The target is a DUF1287 domain-containing protein from Campylobacter, and the binder is a nanobody; each chain is numbered sequentially from its first residue.

Target sequence: MKKAYKNIDNRLVFNIATYVQCTEFDVSDDTFLPGDIVTWMLPRNLPHIGVISDKFEGQTPLVIHNIGSGVQEENILYNYKITGHFRLK

Starting nanobody sequence: QVQLQESGGGLVQAGGSLRLSCAASAAGEIIILMGWYRQAPGKERAAAAAANLLGDTFAADSVKGRFTISRDNAKNTVYLQMNSLKPEDTAVYYCAARLLSNIFARYWGQGTQVTVSS

The two are predicted to dock like this:
Amino acid sequence: MKKAYKNIDNRLVFNIATYVQCTEFDVSDDTFLPGDIVTWMLPRNLPHIGVISDKFEGQTPLVIHNIGSGVQEENILYNYKITGHFRLK
Amino acid sequence: QVQLQESGGGLVQAGGSLRLSCAASAAGEIIILMGWYRQAPGKERAAAAAANLLGDTFAADSVKGRFTISRDNAKNTVYLQMNSLKPEDTAVYYCAARLLSNIFARYWGQGTQVTVSS
Repeated sequence: MKKAYKNIDNRLVFNIATYVQCTEFDVSDDTFLPGDIVTWMLPRNLPHIGVISDKFEGQTPLVIHNIGSGVQEENILYNYKITGHFRLK
Repeated sequence: QVQLQESGGGLVQAGGSLRLSCAASAAGEIIILMGWYRQAPGKERAAAAAANLLGDTFAADSVKGRFTISRDNAKNTVYLQMNSLKPEDTAVYYCAARLLSNIFARYWGQGTQVTVSS
């Protein structure tokens, strides 16, 4: 939440045109649909971001994300505090 | 960190077809949305079609039924099949991408000219 929102709020290069372009995404509710963007706060206040997959483990959708060395598709949606949820309009 | 290379533009007669390609160079990035914008002479750049990483597609009403977007994630490439072309489709077509690492920014290619003669 704070990291993603900070990129909107406090960069000299983050202009009004960039912010308007981001209105292609809505802040969404608790329903997670494939293609949604989710942000988390990991331990030690590290922000993280991922995409809701169309694949599931049980009833929980997997998350497509990058963990440094590579792209992973994993069951982590509820492993950390969710700080944001965005969907393409 | 992302470079987009368009190809496939050119001159075509009305009623004809063209296929645009855009290859993305984006090692270590997840491209959440790739698509095409177009800018006709004297007009603002407008969205034409887009595809997300899961294969969902979106298209402007002005091109629905005539343009088909597809995406090959293994090649980081998006294609725009343009059929039943009209003179009003004449424009510079720009590939665009959004990265998961910065969903608020859009990255642009250099553009490719499409000219539809009547």

Every structure and every outcome described here is a model's prediction, not a laboratory measurement.

## Variant 1: G28S, F104M, A105L, Y107F

The first variant combined four mutations. In CDR1, the binder's G28 made a backbone hydrogen bond to target N66. The other three sat in CDR3, where F104 only grazed T18 and C22, while A105 and Y107 had no steady contact with the target.

The modelled interaction got stronger, and all four mutations were carried forward. S28 kept the backbone hydrogen bond, M104 now rested against N15 and Y19, and L105 and F107 still touched nothing steadily. The binder also shifted, and R98 lost its salt bridge with E24 while gaining contact with V20. The fuller contact at 104 may have helped, but four mutations arrived together and none can be credited alone.

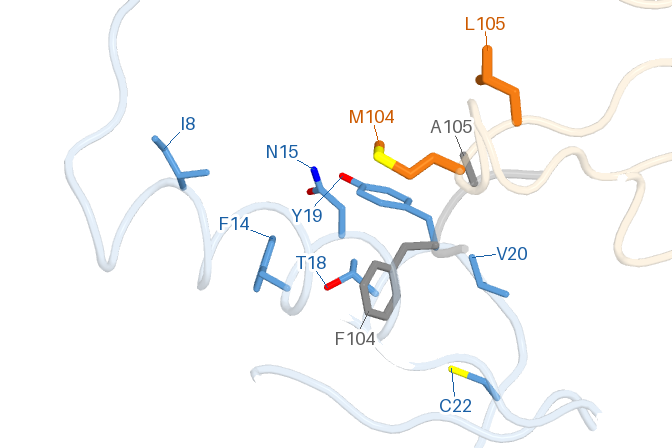
Close-up of F104M and A105L, with the old side chains gray, the new ones orange and target residues including N15, T18, Y19 and C22 blue. Dashes in these pictures mark polar contacts in a single prediction; the description keeps to bonds found in a majority of the models.

## Variant 2: S28T, I103V, M104Q

S28 held N66 through its backbone. In CDR3, I103 lay against target residues I16 and I37, and M104 against N15 and Y19.

This time the modelled interaction got weaker, so the best design so far stayed in place. T28 preserved the backbone hydrogen bond, but V103 reached only I16 and Q104 only Y19. Contacts also disappeared elsewhere, including the one between L33 and L88. A likely reason is that valine is smaller than isoleucine and so covered less of this apolar patch.

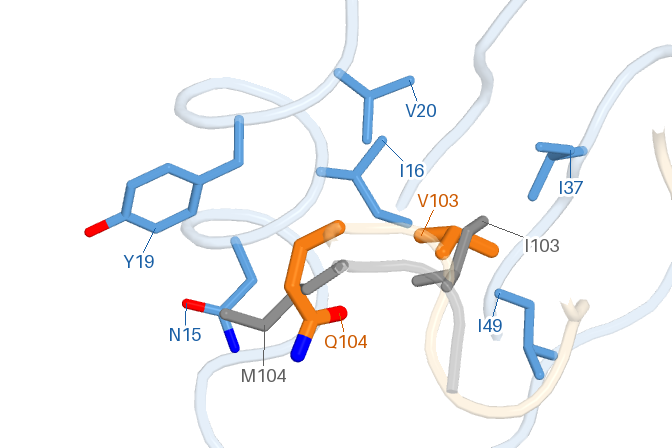
Close-up of I103V and M104Q near target residues N15, I16, Y19 and I37.

## Variant 3: I30W, L33V, N52H

Two of these mutations were in CDR1: I30, which touched I64, H65 and V71 on the target, and L33, which touched L88. The third, N52 in CDR2, made only slight contact with G35.

The modelled interaction got far weaker, and the mutations were dropped. The model found no placement it could trust, so there are no new contacts to read. Tryptophan is much bulkier than isoleucine and may not have fitted at position 30, though the other two changes could also have contributed.

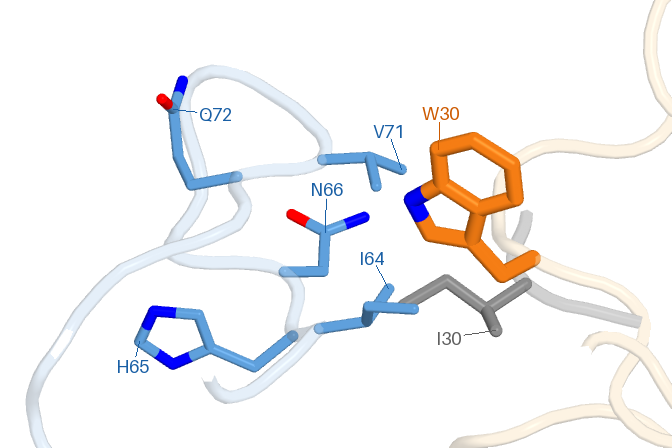
Close-up of I30W, laid onto the earlier design's pose, near target residues I64, H65, N66 and V71.

## Variant 4: L54Y, I103F

Both mutations put an aromatic ring where an aliphatic side chain had been. L54 in CDR2 touched P34 and S53 of the target; I103 in CDR3 touched I16 and I37.

The result was a stronger modelled interaction, and both mutations joined the best design so far. Y54 contacted P34, G35, S53 and D54, and its side chain hydrogen-bonded to the backbone of D54. F103 now met V20, I37 and I49. There was a price: after a shift in the pose, S28 lost its bond to N66 and I30 its contacts with I64 and H65. The larger aromatic side chains probably covered more of the target, but the pair was not tested separately.

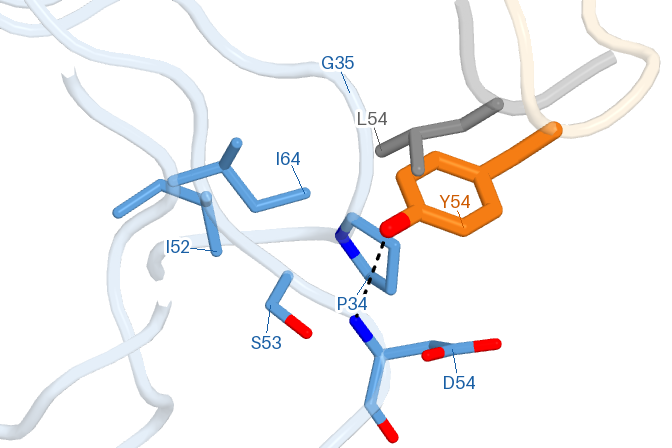
Close-up of L54Y near target residues P34, G35, S53 and D54.

## Variant 5: Y54M, M104E

Y54 was the CDR2 residue touching P34, G35, S53 and D54, with its hydrogen bond to the D54 backbone. M104 in CDR3 lay against Y19 and made a backbone hydrogen bond to it.

The modelled interaction got weaker, and neither mutation was kept. M54 touched the same four target residues but without the hydrogen bond, since methionine has no hydroxyl group. E104 formed a salt bridge with R11 and touched N15 and Y19. S28 and I30 also recovered their earlier contacts, yet these gains did not make up the difference.

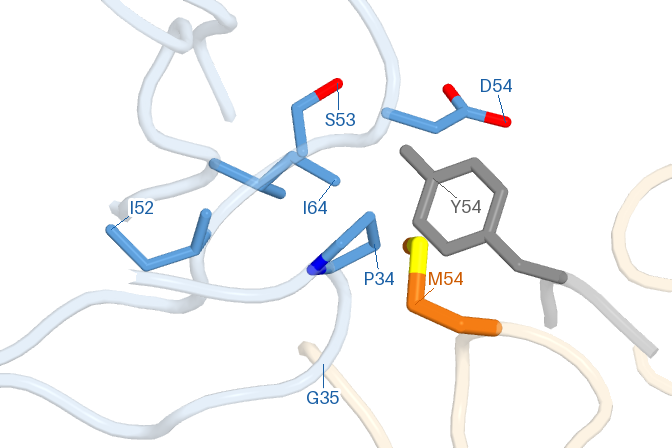
Close-up of Y54M near target residues P34, G35, S53 and D54.

## Variant 6: D56E, L100T, S101D, M104Q

In CDR2, D56 lightly brushed P34 and L88. In CDR3, L100 was well buried against I64, H65, N66 and V71, S101 made slight contact with N66, and M104 engaged Y19.

With these four mutations the modelled interaction got far weaker, and the previous design remained the best. No reliable placement emerged, so the new side chains cannot be assigned contacts. One plausible cause is L100T, which swaps a sizeable apolar side chain for a smaller, more polar one, but the variant does not isolate it.

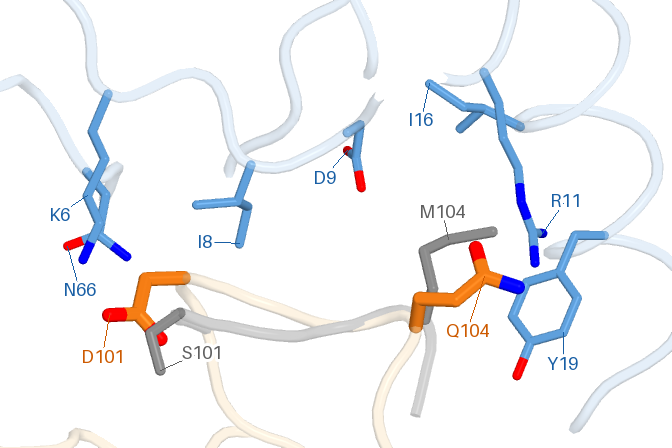
Close-up of M104Q and S101D, laid onto the earlier design's pose, near target residues R11, I16, Y19 and N66.

## Variant 7: I30D, Y54L, R98K

I30 in CDR1 touched V71. Y54 in CDR2 held P34, G35, S53 and D54. R98 in CDR3 hydrogen-bonded to Y19, lay against it, and formed a salt bridge with E24.

The modelled interaction got far weaker, and all three mutations were discarded. Again the model did not settle on a dependable placement. Lysine keeps arginine's positive charge, so lost charge is not the explanation; aspartate's negative charge beside apolar V71 is a more likely problem, though unproven here.

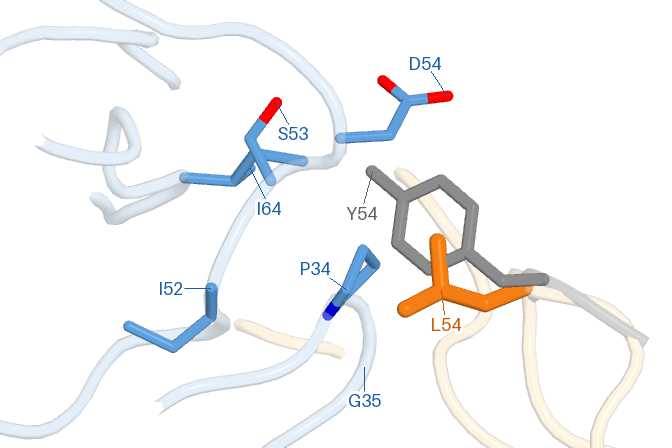
Close-up of Y54L, laid onto the earlier design's pose, near target residues P34, G35, S53 and D54.

## Variant 8: Y54W, T57P, F103M

Y54 was changed again, this time to another aromatic residue. Its CDR2 neighbour T57 only skimmed L88 and K89, while F103 in CDR3 touched V20, I37 and I49.

The modelled interaction got weaker, and the best design so far did not change. W54 kept all of tyrosine's target contacts, added I52, and hydrogen-bonded to D54. P57 had no steady contact, and M103 retained only V20. F58 also lost L88 and K89. Since position 54 stayed well engaged, the weakening may owe more to the thinner contact at 103 or the shifted pose.

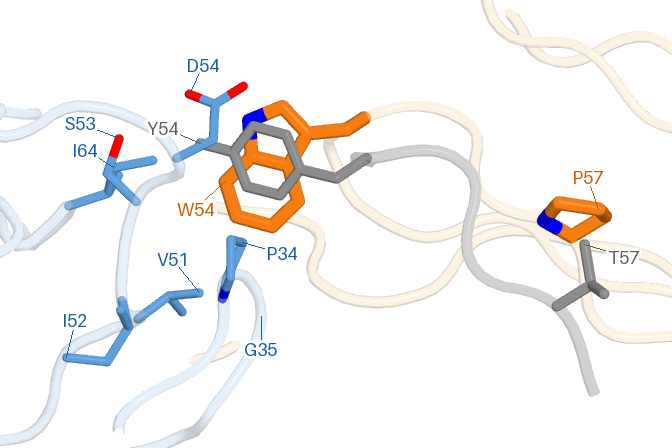
Close-up of Y54W and T57P near target residues P34, G35, I52, S53 and D54.

## Variant 9: I30W, I32F, F103H, R106D

The CDR1 residues I30 and I32 touched V71 and V51. In CDR3, F103 sat among V20, I37 and I49, and R106 made a salt bridge with E24.

Here the modelled interaction got far weaker, so nothing was carried forward. There was no trustworthy pose from which to read contacts. R106D would place a negative charge near negatively charged E24, which probably repels, but three other mutations were made alongside it.

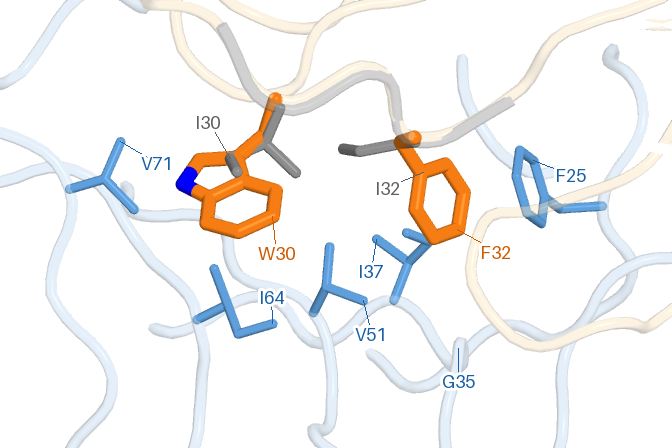
Close-up of I30W and I32F, laid onto the earlier design's pose, near target residues I37, V51, I64 and V71.

## Variant 10: I32A, F58I, R98K, R106W

I32 touched V51, and F58 in CDR2 lay against L88 and K89. The two CDR3 arginines both formed salt bridges with E24, with R98 also engaging Y19.

The modelled interaction got weaker, and the earlier design was retained. A32 had only a faint contact with I37, while I58 held on to L88 and K89. K98 lost steady contact altogether, and W106 moved to Y19. With both salt bridges to E24 gone, lost charge pairing is a reasonable partial explanation.

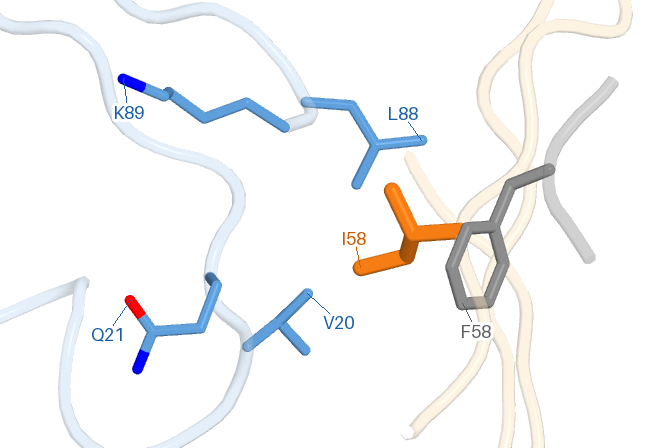
Close-up of F58I near target residues L88 and K89.

## Variant 11: R98E, R106Q

Only the two CDR3 arginines changed. R98 contacted and hydrogen-bonded to Y19 and paired with E24; R106 also paired with E24.

The modelled interaction got far weaker, and both arginines stayed in the best design so far. The model offered no pose worth interpreting. The likely reason is charge: glutamate would face another glutamate, and neutral glutamine cannot replace the second salt bridge.

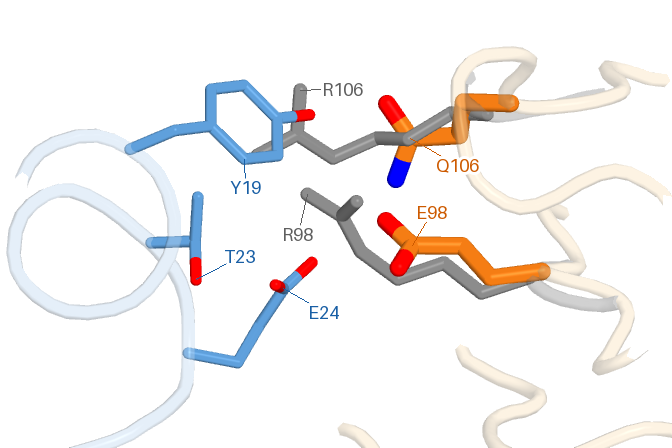
Close-up of R98E and R106Q, laid onto the earlier design's pose, near target residues Y19, T23 and E24.

## Variant 12: D56L, F58R, M104F

D56 made slight contact with P34 and L88, F58 lay against L88 and K89, and M104 touched Y19 while hydrogen-bonding to it through its backbone. The last mutation restored the starting design's residue at 104, now in a different setting.

The modelled interaction got stronger, and the three mutations were carried forward. L56 touched R87. R58 kept L88 and K89 and added a side-chain hydrogen bond to the L88 backbone. F104 reached I16, Y19 and V20. Y54 lost its hydrogen bond to D54 but kept its other contacts. Broader apolar contact at 104 and the new bond at 58 may both have helped; their shares are unknown.

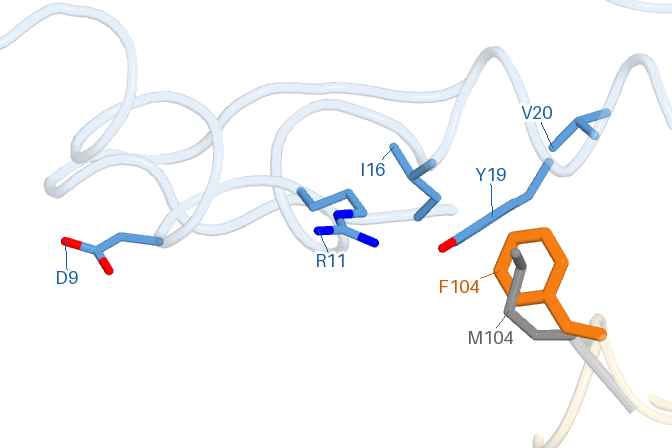
Close-up of M104F near target residues I16, Y19 and V20.

## Variant 13: Y54L, L56D, F104M

Y54 covered P34, G35, S53 and D54, L56 touched R87, and F104 lay against I16, Y19 and V20.

The modelled interaction got weaker, and the best design so far kept its three residues. L54 reached only P34 and S53, D56 made no steady contact despite the positive charge of nearby R87, and M104 lost V20. L33 also lost E24 and F25. The smaller side chain at 54 probably covered less of the target, though the whole pose had shifted.

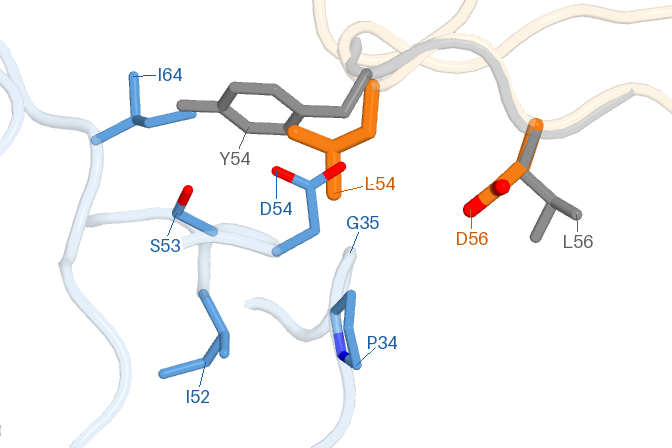
Close-up of Y54L and L56D, with the old binder laid onto the new pose, near target residues P34, G35, S53 and D54.

## Variant 14: I30V, Y54R, F103Y, F104I

I30 touched V71, and Y54 its usual four target residues. F103 was surrounded by V20, T23, F25, I37 and I49, with F104 against I16, Y19 and V20.

The modelled interaction got far weaker, and the mutations were set aside. No dependable pose was found. Tyrosine would bring a polar hydroxyl into the mostly apolar surroundings of 103, a possible cause that cannot be separated from the other three changes.

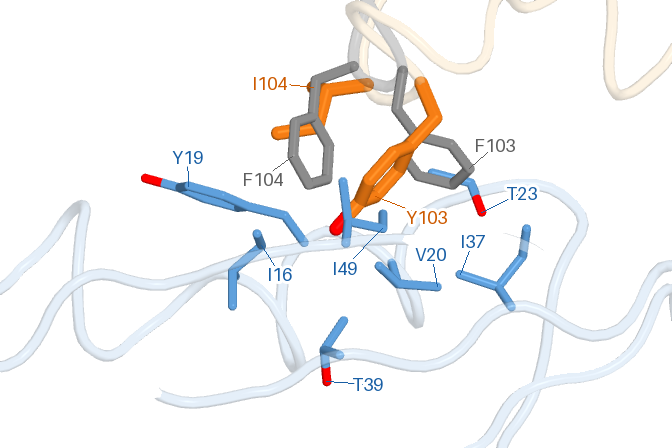
Close-up of F103Y and F104I, laid onto the earlier design's pose, near target residues I16, Y19, V20, I37 and I49.

## Variant 15: L33Q, F104M

L33 in CDR1 touched E24, F25 and L88. F104 in CDR3 touched I16, Y19 and V20.

The modelled interaction got far weaker, leaving the best design so far unchanged. A pose was still visible: Q33 hydrogen-bonded to E24 but lost F25 and L88, and M104 moved to L12 and N15. Y37 and R58 each lost a hydrogen bond. Polar glutamine was probably a poor substitute for leucine's apolar contacts.

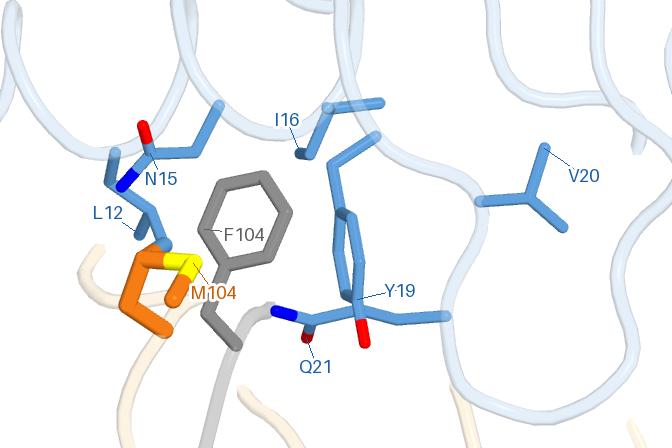
Close-up of F104M near target residues L12, N15, I16, Y19 and V20.

## Variant 16: I30E, Y54L, L56D

I30 touched V71, Y54 held P34, G35, S53 and D54, and L56 touched R87.

The modelled interaction got far weaker, and none of the mutations was accepted. The model gave no reliable placement. Variant 13 had included the same changes at 54 and 56 and still produced a readable pose, so the negative charge of I30E beside apolar V71 is a reasonable suspect.

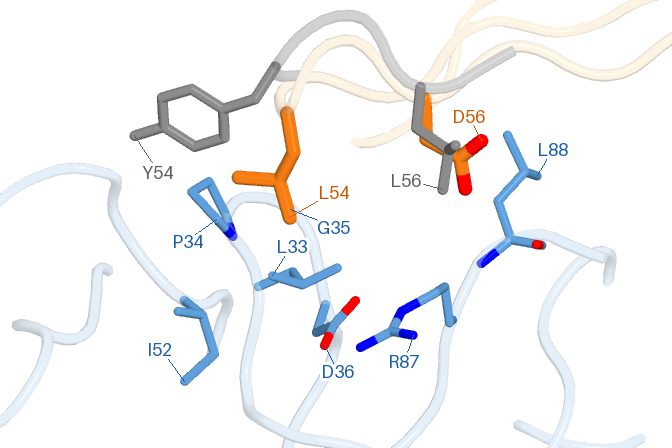
Close-up of Y54L and L56D, laid onto the earlier design's pose, near target residues P34, G35, R87 and L88.

## Variant 17: L33M, R58W, L100H, F103V

L33 touched E24, F25 and L88; R58 contacted L88 and K89 and hydrogen-bonded to the L88 backbone. L100 lay against G50, I64 and H65, and F103 against V20, T23, F25, I37 and I49.

The modelled interaction got far weaker, and the design from before was kept. Without a trustworthy pose, the contacts cannot explain which change mattered. Valine's smaller side chain at 103 and histidine's greater polarity at 100 are both plausible contributors.

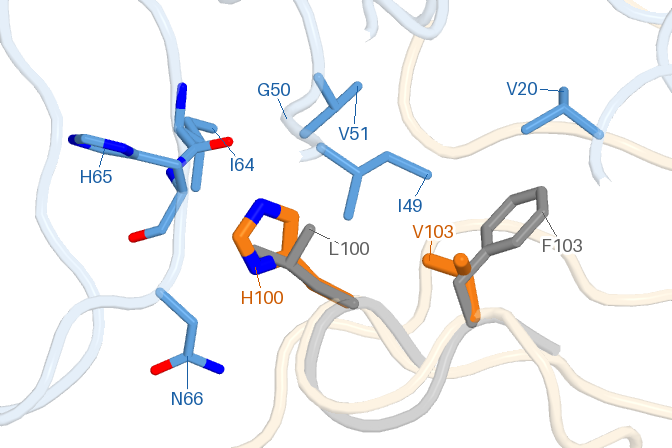
Close-up of F103V and L100H, laid onto the earlier design's pose, near target residues V20, I49, G50, I64 and H65.

## What this target wants from a binder

The overall best was variant 12, whose modelled interaction was far stronger than the starting design's.

Final nanobody sequence: QVQLQESGGGLVQAGGSLRLSCAASAASEIIILMGWYRQAPGKERAAAAAANLYGLTRAADSVKGRFTISRDNAKNTVYLQMNSLKPEDTAVYYCAARLLSNFFLRFWGQGTQVTVSS

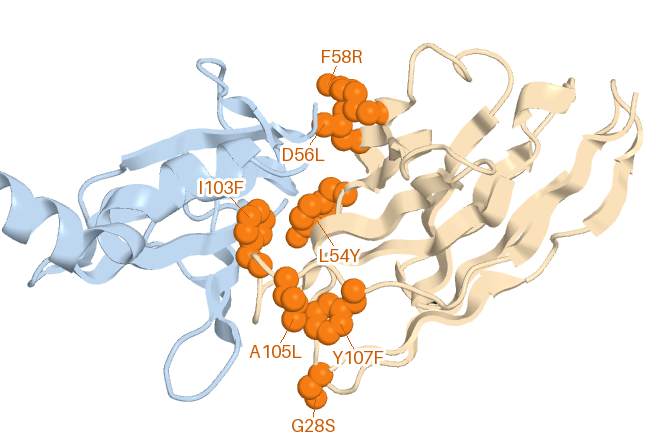
The whole final complex, with the target pale blue, the binder pale orange, and the side chains that differ from the start shown as orange spheres.

The predictions favor a broad apolar CDR3 surface. F103 fills a pocket of contacts among V20, T23, F25, I37 and I49, and every variant that replaced it was weaker. F104 suits I16, Y19 and V20, although methionine there was part of an earlier improvement, so its value depends on the setting. L100 serves the patch around G50, I64 and H65.

Next to that surface, E24 calls for positive charge. R98 and R106 supply it in the final design, and the variant that changed only these two was far weaker.

In CDR2, tyrosine at 54 looks best for P34, G35, S53 and D54; leucine, methionine, tryptophan and arginine all appeared in weaker variants. L56 beside R87 and R58 beside L88 and K89 arrived together, so their separate worth is unsettled.

In CDR1, the predictions favor keeping isoleucine at 30 and leucine at 33. Charge or extra bulk at 30 is best avoided, as are polar replacements at 33 and negative charge facing E24. Most of these lessons come from mutations made in groups, so they are guides for the next design rather than settled rules.